The target was the KH-like domain of Der, a GTPase involved in bacterial ribosome assembly, from Helicobacter acinonychis. The site spanned a helix near the start of the domain, an aromatic patch on the adjacent sheet, and loops bearing lysines.

Target sequence: KRIPTSLLNSVISQATQKHPLPSDGGKLVKVYYATQFATKPPQISLVMNRPKALHFSYKRYLINTLRKEFNFLGTPLIINAKDKK

Starting design, a helical minibinder of 85 residues: SYEDILDAVIDKATEYILAEKPDEEALEAILEAAKKIASDDEIDLLAPKTNNIFFKVMADKSLSPEERAERFRERIEELKKEVAQ

Backbone model:
Amino acid sequence: KRIPTSLLNSVISQATQKHPLPSDGGKLVKVYYATQFATKPPQISLVMNRPKALHFSYKRYLINTLRKEFNFLGTPLIINAKDKK
Amino acid sequence: SYEDILDAVIDKATEYILAEKPDEEALEAILEAAKKIASDDEIDLLAPKTNNIFFKVMADKSLSPEERAERFRERIEELKKEVAQ
């Protein structure tokens, strides 16, 4: 199952507005955009300024949000982060 | 300046929207164009805002590519006013 990029990003944006990522060493942690690059299983990459700040608890929050919104219940969903490079 | 950065964003987004490139390619190209003239702090401030505008414009399925490019430009022009405070 492939999520349209605009819809994926709308949901990610709403989730991060509701519960902002904690700052990392006094610096704001930003998600620039998200893409889905695989479907079996679904794999989502977050392009971030500080990818190492995406801790497991926040990743779990995003996974739960996406499963609910896009009906991935019972499906492995993988989120990783990468730098804007 | 913020204005120069946002003009570069408009130019690159317009190119990719009119060429009907996949959203992932457009997002990457827009970020790369901004990185050529913006500091990391400027990108951290602006990129989430410009990407959110992009997602909203591309989500409107009633728009042609030309209408999407115009709507994107209009929204970025509004953003220029907000950041010029």

The starting binder engaged the site through helices 2 and 3. Its Ile43, Ala47 and Pro48 lay against target Tyr32, and its Leu27 and Phe55 against target Tyr33. Binder Asp44 hydrogen-bonded to target Tyr32 and Asn49, while binder Lys35 and Asp40 made polar contacts with target Lys84. All structures and binding outcomes here were predictions, with no experimental measurements behind them. Each variant was made from, and compared with, the best design so far, termed the incumbent.

## Variant 1: Leu31 to His

Changing Leu31 to His in binder helix 2 was predicted to weaken binding. The leucine had rested against target Lys84, and a polar ring may have been a poor replacement for its aliphatic surface. The variant could not be placed reliably on the target, and the starting design was kept.

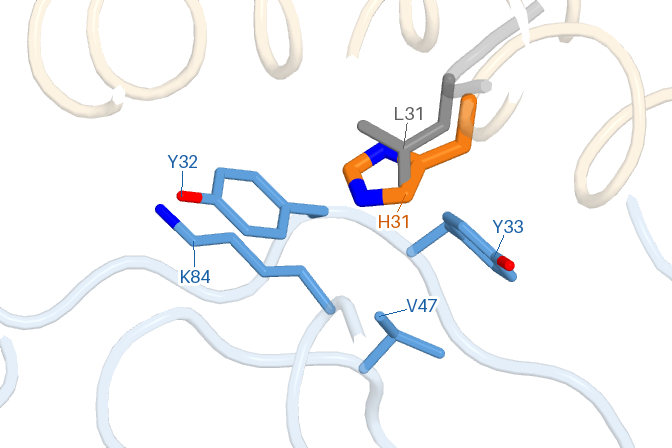
Binder Leu31 to His, with the old side chain in gray, the new one in orange, and target Tyr32, Tyr33, Val47 and Lys84 in blue. Each close-up shows one of several predicted models, with close polar atoms joined by dashes; the description keeps to bonds found in a majority of the models.

## Variant 2: Arg68 to Lys

With Arg68 changed to Lys in binder helix 4, predicted binding was essentially unchanged. The arginine had no persistent contact with the target, and lysine preserved its charge, which may explain the neutral result. The variant's binding geometry was uncertain, and it was not adopted.

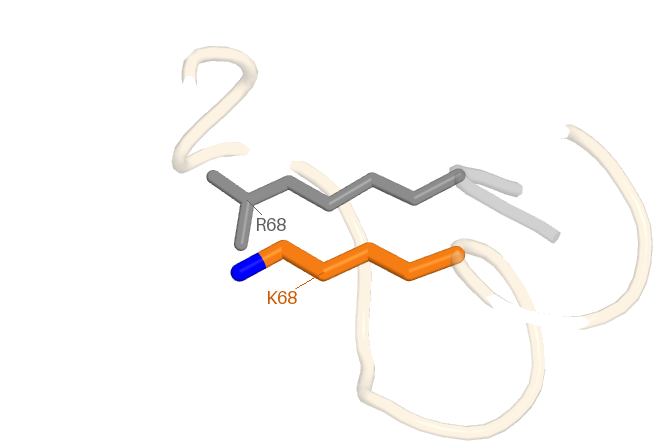
Binder Arg68 to Lys, with no target residue near enough to be shown.

## Variant 3: Pro48 to Glu

The substitution of Pro48 to Glu in binder helix 3 scored about level with the incumbent and was not retained. Proline had packed against target Tyr32, whereas glutamate formed a salt bridge with target Lys30. The new charge pair may have roughly repaid the lost packing.

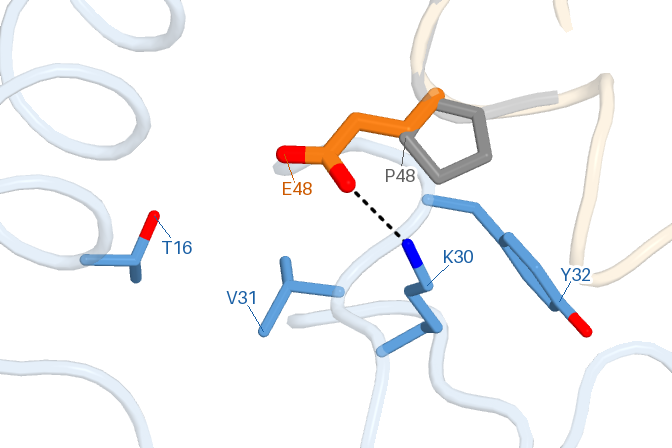
Binder Pro48 to Glu beside target Lys30, Val31 and Tyr32.

## Variant 4: Glu32 to Tyr

For Glu32 to Tyr in binder helix 2, the predicted effect was negative, and the incumbent stood. The glutamate had only grazed target Lys84, and no dependable model of the new complex emerged. Removing a negative charge near that lysine may have mattered, but the contacts did not establish a cause.

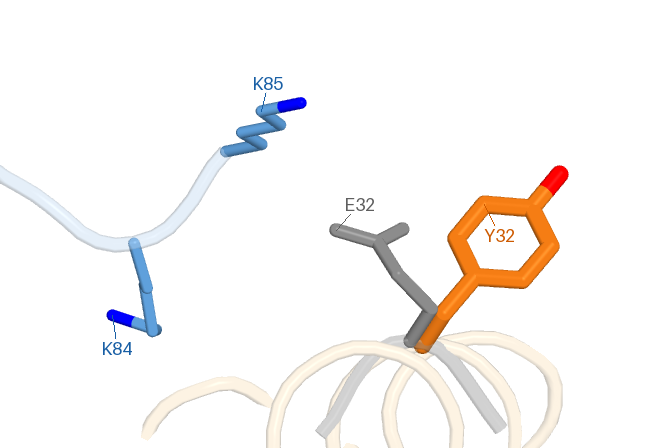
Binder Glu32 to Tyr near target Lys84 and Lys85.

## Variant 5: Asn51 to Phe

Changing Asn51 to Phe in binder helix 3 was predicted to strengthen binding. Asparagine had hydrogen-bonded to the backbone of target Tyr32; phenylalanine instead packed against both Tyr32 and Tyr33 of the target. Covering these tyrosines with a nonpolar ring was apparently worth more than the hydrogen bond. This variant became the incumbent.

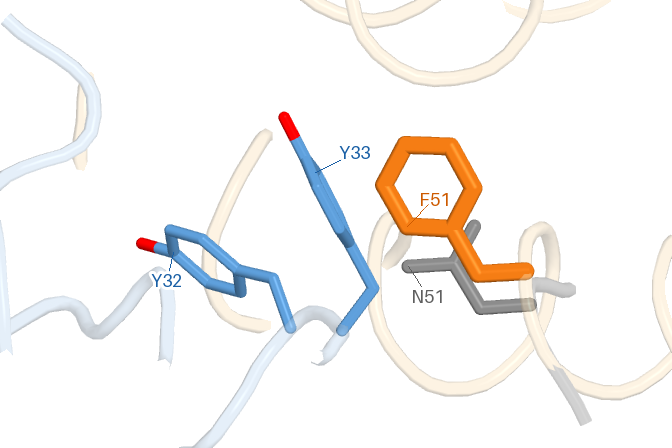
Binder Asn51 to Phe with target Tyr32 and Tyr33.

## Variant 6: Leu31 to His

Leu31 to His, now made in the binder carrying Phe51, scored far below the incumbent and was discarded. Leucine had again been in contact with target Lys84, and again the histidine variant had no well-defined placement. The aromatic packing added on helix 3 evidently did not make this change on helix 2 tolerable.

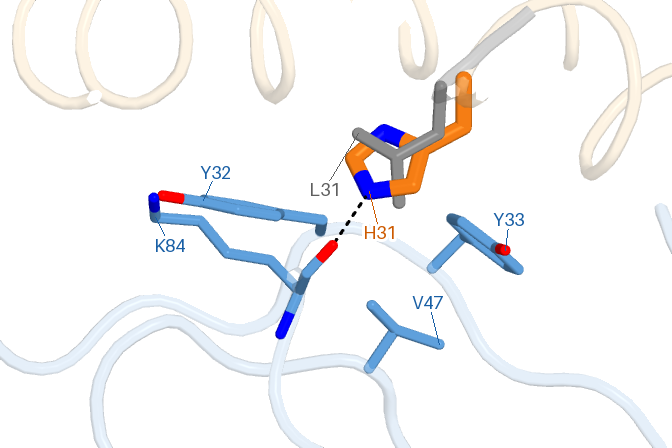
Binder Leu31 to His among target Tyr32, Tyr33, Val47 and Lys84.

## Variant 7: Leu27 to Ala and Asp40 to Glu

Together, Leu27 to Ala in binder helix 2 and Asp40 to Glu in helix 3 left predicted binding about the same. Alanine still touched target Tyr33, and glutamate kept the salt bridge to target Lys84 while also packing against it.

Elsewhere, binder Leu31 shifted from target Lys84 to Tyr32, binder Glu24 replaced Asp23 against target Thr5, and binder Asn52 gained a hydrogen bond to target Ser13. Binder Lys35 lost its bond to the backbone of target Lys84. The gains and losses may have cancelled, and the pair was not adopted.

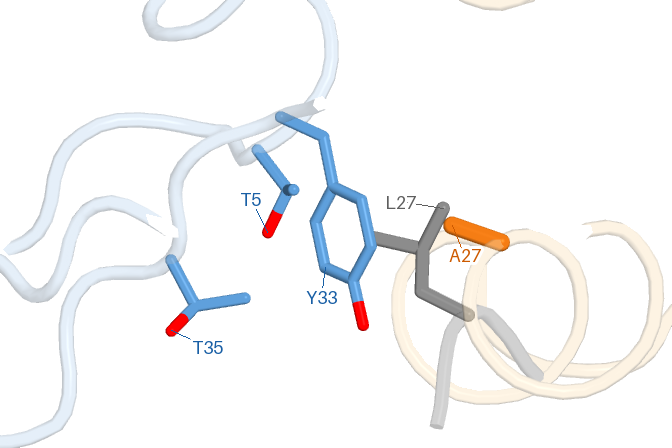
Binder Leu27 to Ala with target Thr5, Tyr33 and Thr35.

## Variant 8: Phe51 to Trp

When Phe51 was changed to Trp in binder helix 3, predicted binding was greatly reduced. Phenylalanine had fitted against target Tyr32 and Tyr33, and the larger indole may not have suited that space, although the new complex was too uncertain to confirm this. The binder kept Phe51.

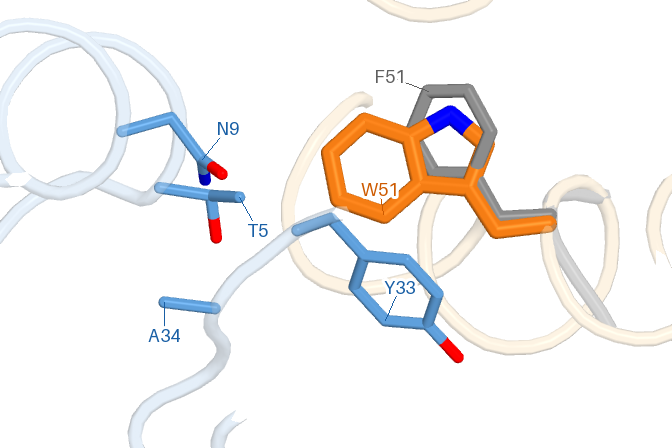
Binder Phe51 to Trp, with the old binder overlaid on the new pose, near target Thr5, Asn9, Tyr33 and Ala34.

## Variant 9: Leu27 to Ala

On its own, Leu27 to Ala in binder helix 2 scored above the incumbent and was carried forward. Alanine preserved the contact with target Tyr33. Binder Leu31 additionally reached target Tyr32, binder Asn52 hydrogen-bonded to target Ser13, and binder Phe55 met target Thr5. The smaller side chain may have let both helices settle more snugly. By comparison, Asp40 to Glu appeared to have offset this benefit in variant 7.

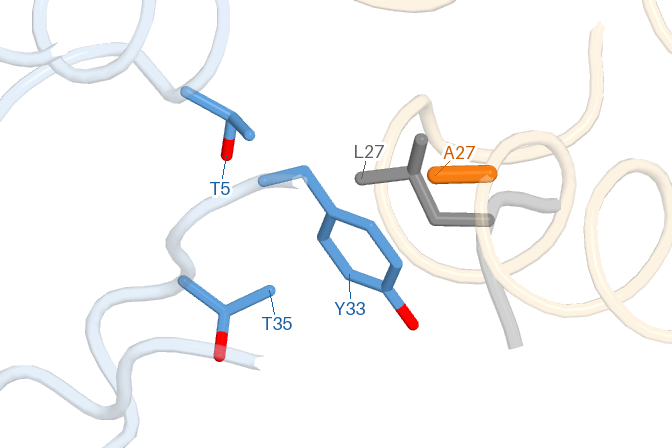
Binder Leu27 to Ala beside target Thr5, Tyr33 and Thr35.

## Variant 10: Leu31 to His and Lys35 to Leu

Combining Leu31 to His with Lys35 to Leu, both in binder helix 2, had a slightly negative predicted effect. Histidine kept the contacts with target Tyr32 and Lys84, added target Tyr33, and hydrogen-bonded to the Lys84 backbone. Binder Leu35 could not make the lysine's bond to that backbone and only brushed target Lys84 and Lys85.

Binder Asp40 and Asp44 gained contacts with target lysines, but hydrogen bonds from binder Glu24 to target Thr5 and from binder Asp44 to target Asn49 disappeared. Partial compensation may explain the small penalty. Neither substitution was kept.

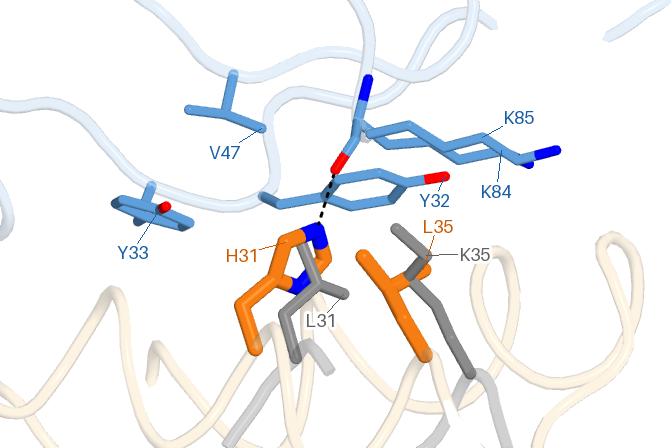
Binder Leu31 to His and Lys35 to Leu with target Tyr32, Tyr33, Val47, Lys84 and Lys85.

## Variant 11: Leu31 to Tyr

Changing Leu31 to Tyr in binder helix 2 was predicted to weaken binding substantially. Leucine had contacted target Tyr32 and Lys84, whereas the tyrosine variant found no convincing orientation. Taken with the histidine variants, this suggested that the position suited an aliphatic side chain better than a rigid ring with polar atoms. Leucine was retained.

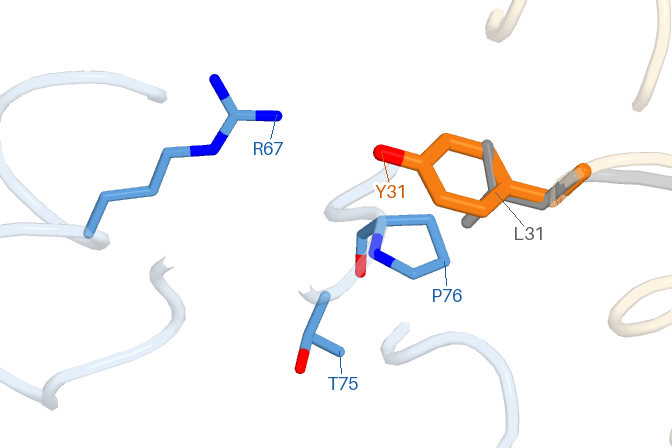
Binder Leu31 to Tyr, with the old binder overlaid on the new pose, near target Arg67, Thr75 and Pro76.

## Variant 12: Asp11 to Glu and Ile43 to Leu

With Asp11 to Glu in binder helix 1 and Ile43 to Leu in helix 3, predicted binding was improved, and both entered the incumbent. Neither acid at position 11 made lasting contact with the target. Binder Leu43 stayed against target Tyr32, although positions 43 and 31 both lost contact with target Lys84. Binder Asp44 gained a backbone hydrogen bond to target Tyr32. Leucine's different branching may have refined the fit there, but neither substitution was tested alone.

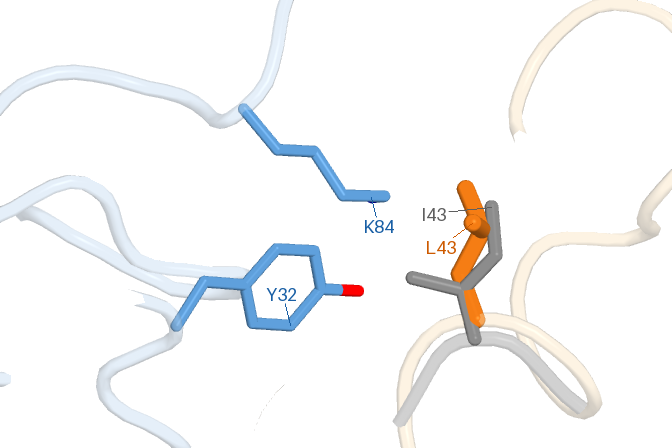
Binder Ile43 to Leu with target Tyr32 and Lys84.

## Variant 13: Phe51 to Glu and Ala59 to Gln

The variant pairing Phe51 to Glu with Ala59 to Gln, both in binder helix 3, scored far below the incumbent and was set aside. Its contacts could not be assigned with confidence. The alanine had scarcely reached target Ser6, so exchanging the ring on target Tyr32 and Tyr33 for a charge seemed the likelier cause, although the effects were not separated.

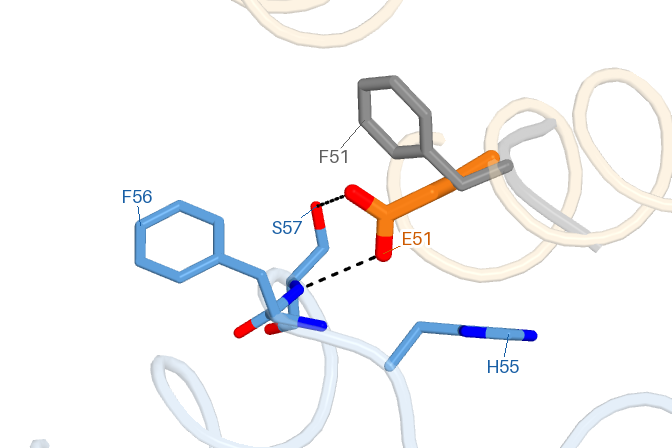
Binder Phe51 to Glu, with the old binder overlaid on the new pose, near target His55, Phe56 and Ser57.

## Variant 14: Ala27 to Val and Asp44 to Gln

For Ala27 to Val in binder helix 2 with Asp44 to Gln in helix 3, the predicted effect was strongly negative. Valine still touched target Tyr33. Glutamine kept a hydrogen bond to target Asn49 but lost the aspartate's packing there and its bonds to target Tyr32. Binder Leu31 shifted from target Tyr32 to Lys84, and binder Asp40 lost its salt bridge to that lysine. Added bulk at either position, or the lost charge, could have disturbed the fit. The incumbent remained.

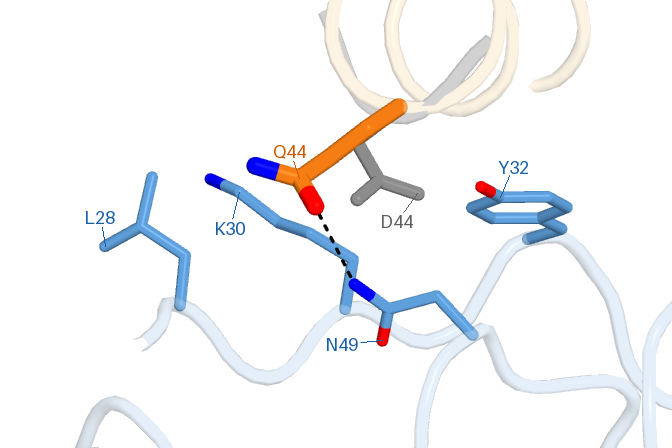
Binder Asp44 to Gln among target Leu28, Lys30, Tyr32 and Asn49.

## Variant 15: Pro22 to Glu and Lys35 to Met

Pro22 to Glu in a binder loop, together with Lys35 to Met in helix 2, reduced predicted binding, and neither was retained. Position 22 had no stable target contact before or after. Methionine still lay against target Lys85 but, lacking an amino group, lost the hydrogen bond to the backbone of target Lys84. Binder Glu24 also disengaged from target Thr5, and binder Asp44 lost its backbone bond to target Tyr32. The missing amine or a more flexible loop could have been responsible.

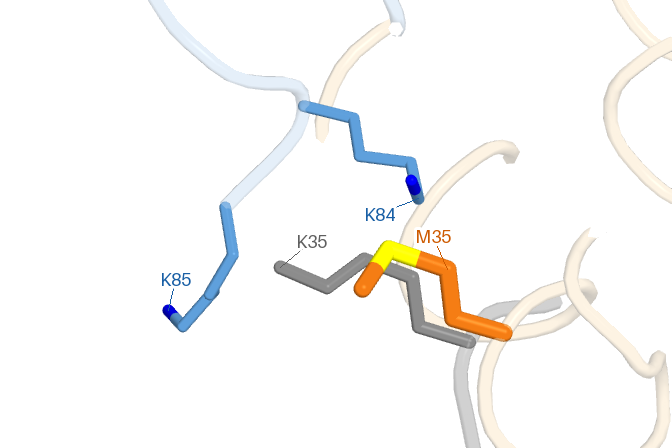
Binder Lys35 to Met beside target Lys84 and Lys85.

## Variant 16: Asp40 to Met and Pro48 to Asp

Changing Asp40 to Met and Pro48 to Asp in binder helix 3 was predicted to weaken binding severely, leaving the incumbent in place. Asp40 had formed a salt bridge with target Lys84, and Pro48 had rested against target Lys30 and Tyr32. No trustworthy arrangement was found for the variant. Because an acid at position 48 was tolerated in variant 3, the lost salt bridge was a plausible but unproven cause.

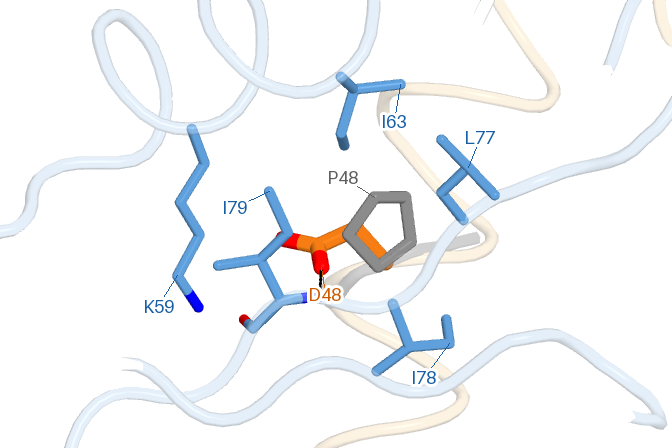
Binder Pro48 to Asp, with the old binder overlaid on the new pose, near target Lys59, Ile63, Leu77, Ile78 and Ile79.

## Final design and target preferences

The best design was variant 12, which carried Asp11 to Glu, Leu27 to Ala, Ile43 to Leu and Asn51 to Phe. Its predicted binding was greatly improved over the start, and its interface was modelled with confidence.

Final sequence: SYEDILDAVIEKATEYILAEKPDEEAAEAILEAAKKIASDDELDLLAPKTFNIFFKVMADKSLSPEERAERFRERIEELKKEVAQ

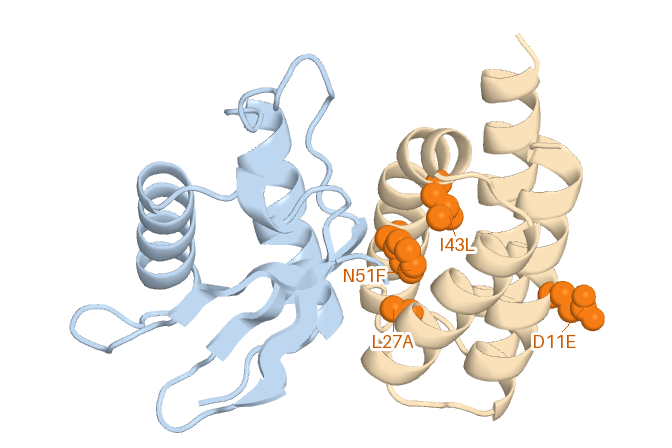
The final complex, with the target in pale blue, the binder in pale orange, and side chains that differ from the start as orange spheres.

The predictions favored a closely fitted nonpolar surface over target Tyr32 and Tyr33. On the binder, this meant phenylalanine at position 51, a small alanine at 27 and leucine at 31; leucine at 43 was supported only as part of a pair. Binder Ala47, Pro48 and Phe55 completed the surface, with position 48 also tolerating glutamate.

Around this core, the favored design kept binder Asp44 bonded to target Tyr32 and Asn49, binder Asp40 paired with target Lys84, and binder Lys35 bonded to that lysine's backbone. These binder positions were varied only in paired substitutions, so their individual importance remained inferred. Binder Glu24 and Asn52, never varied, hydrogen-bonded to Thr5 and Ser13, respectively, on the target helix.

The predictions disfavored tryptophan at binder position 51, histidine or tyrosine at 31, and tyrosine at 32, as well as pairs that put a charge at 51 or removed one from 35, 40 or 44. Overall, they favored side chains sized to fit the target tyrosines while leaving the surrounding polar contacts intact.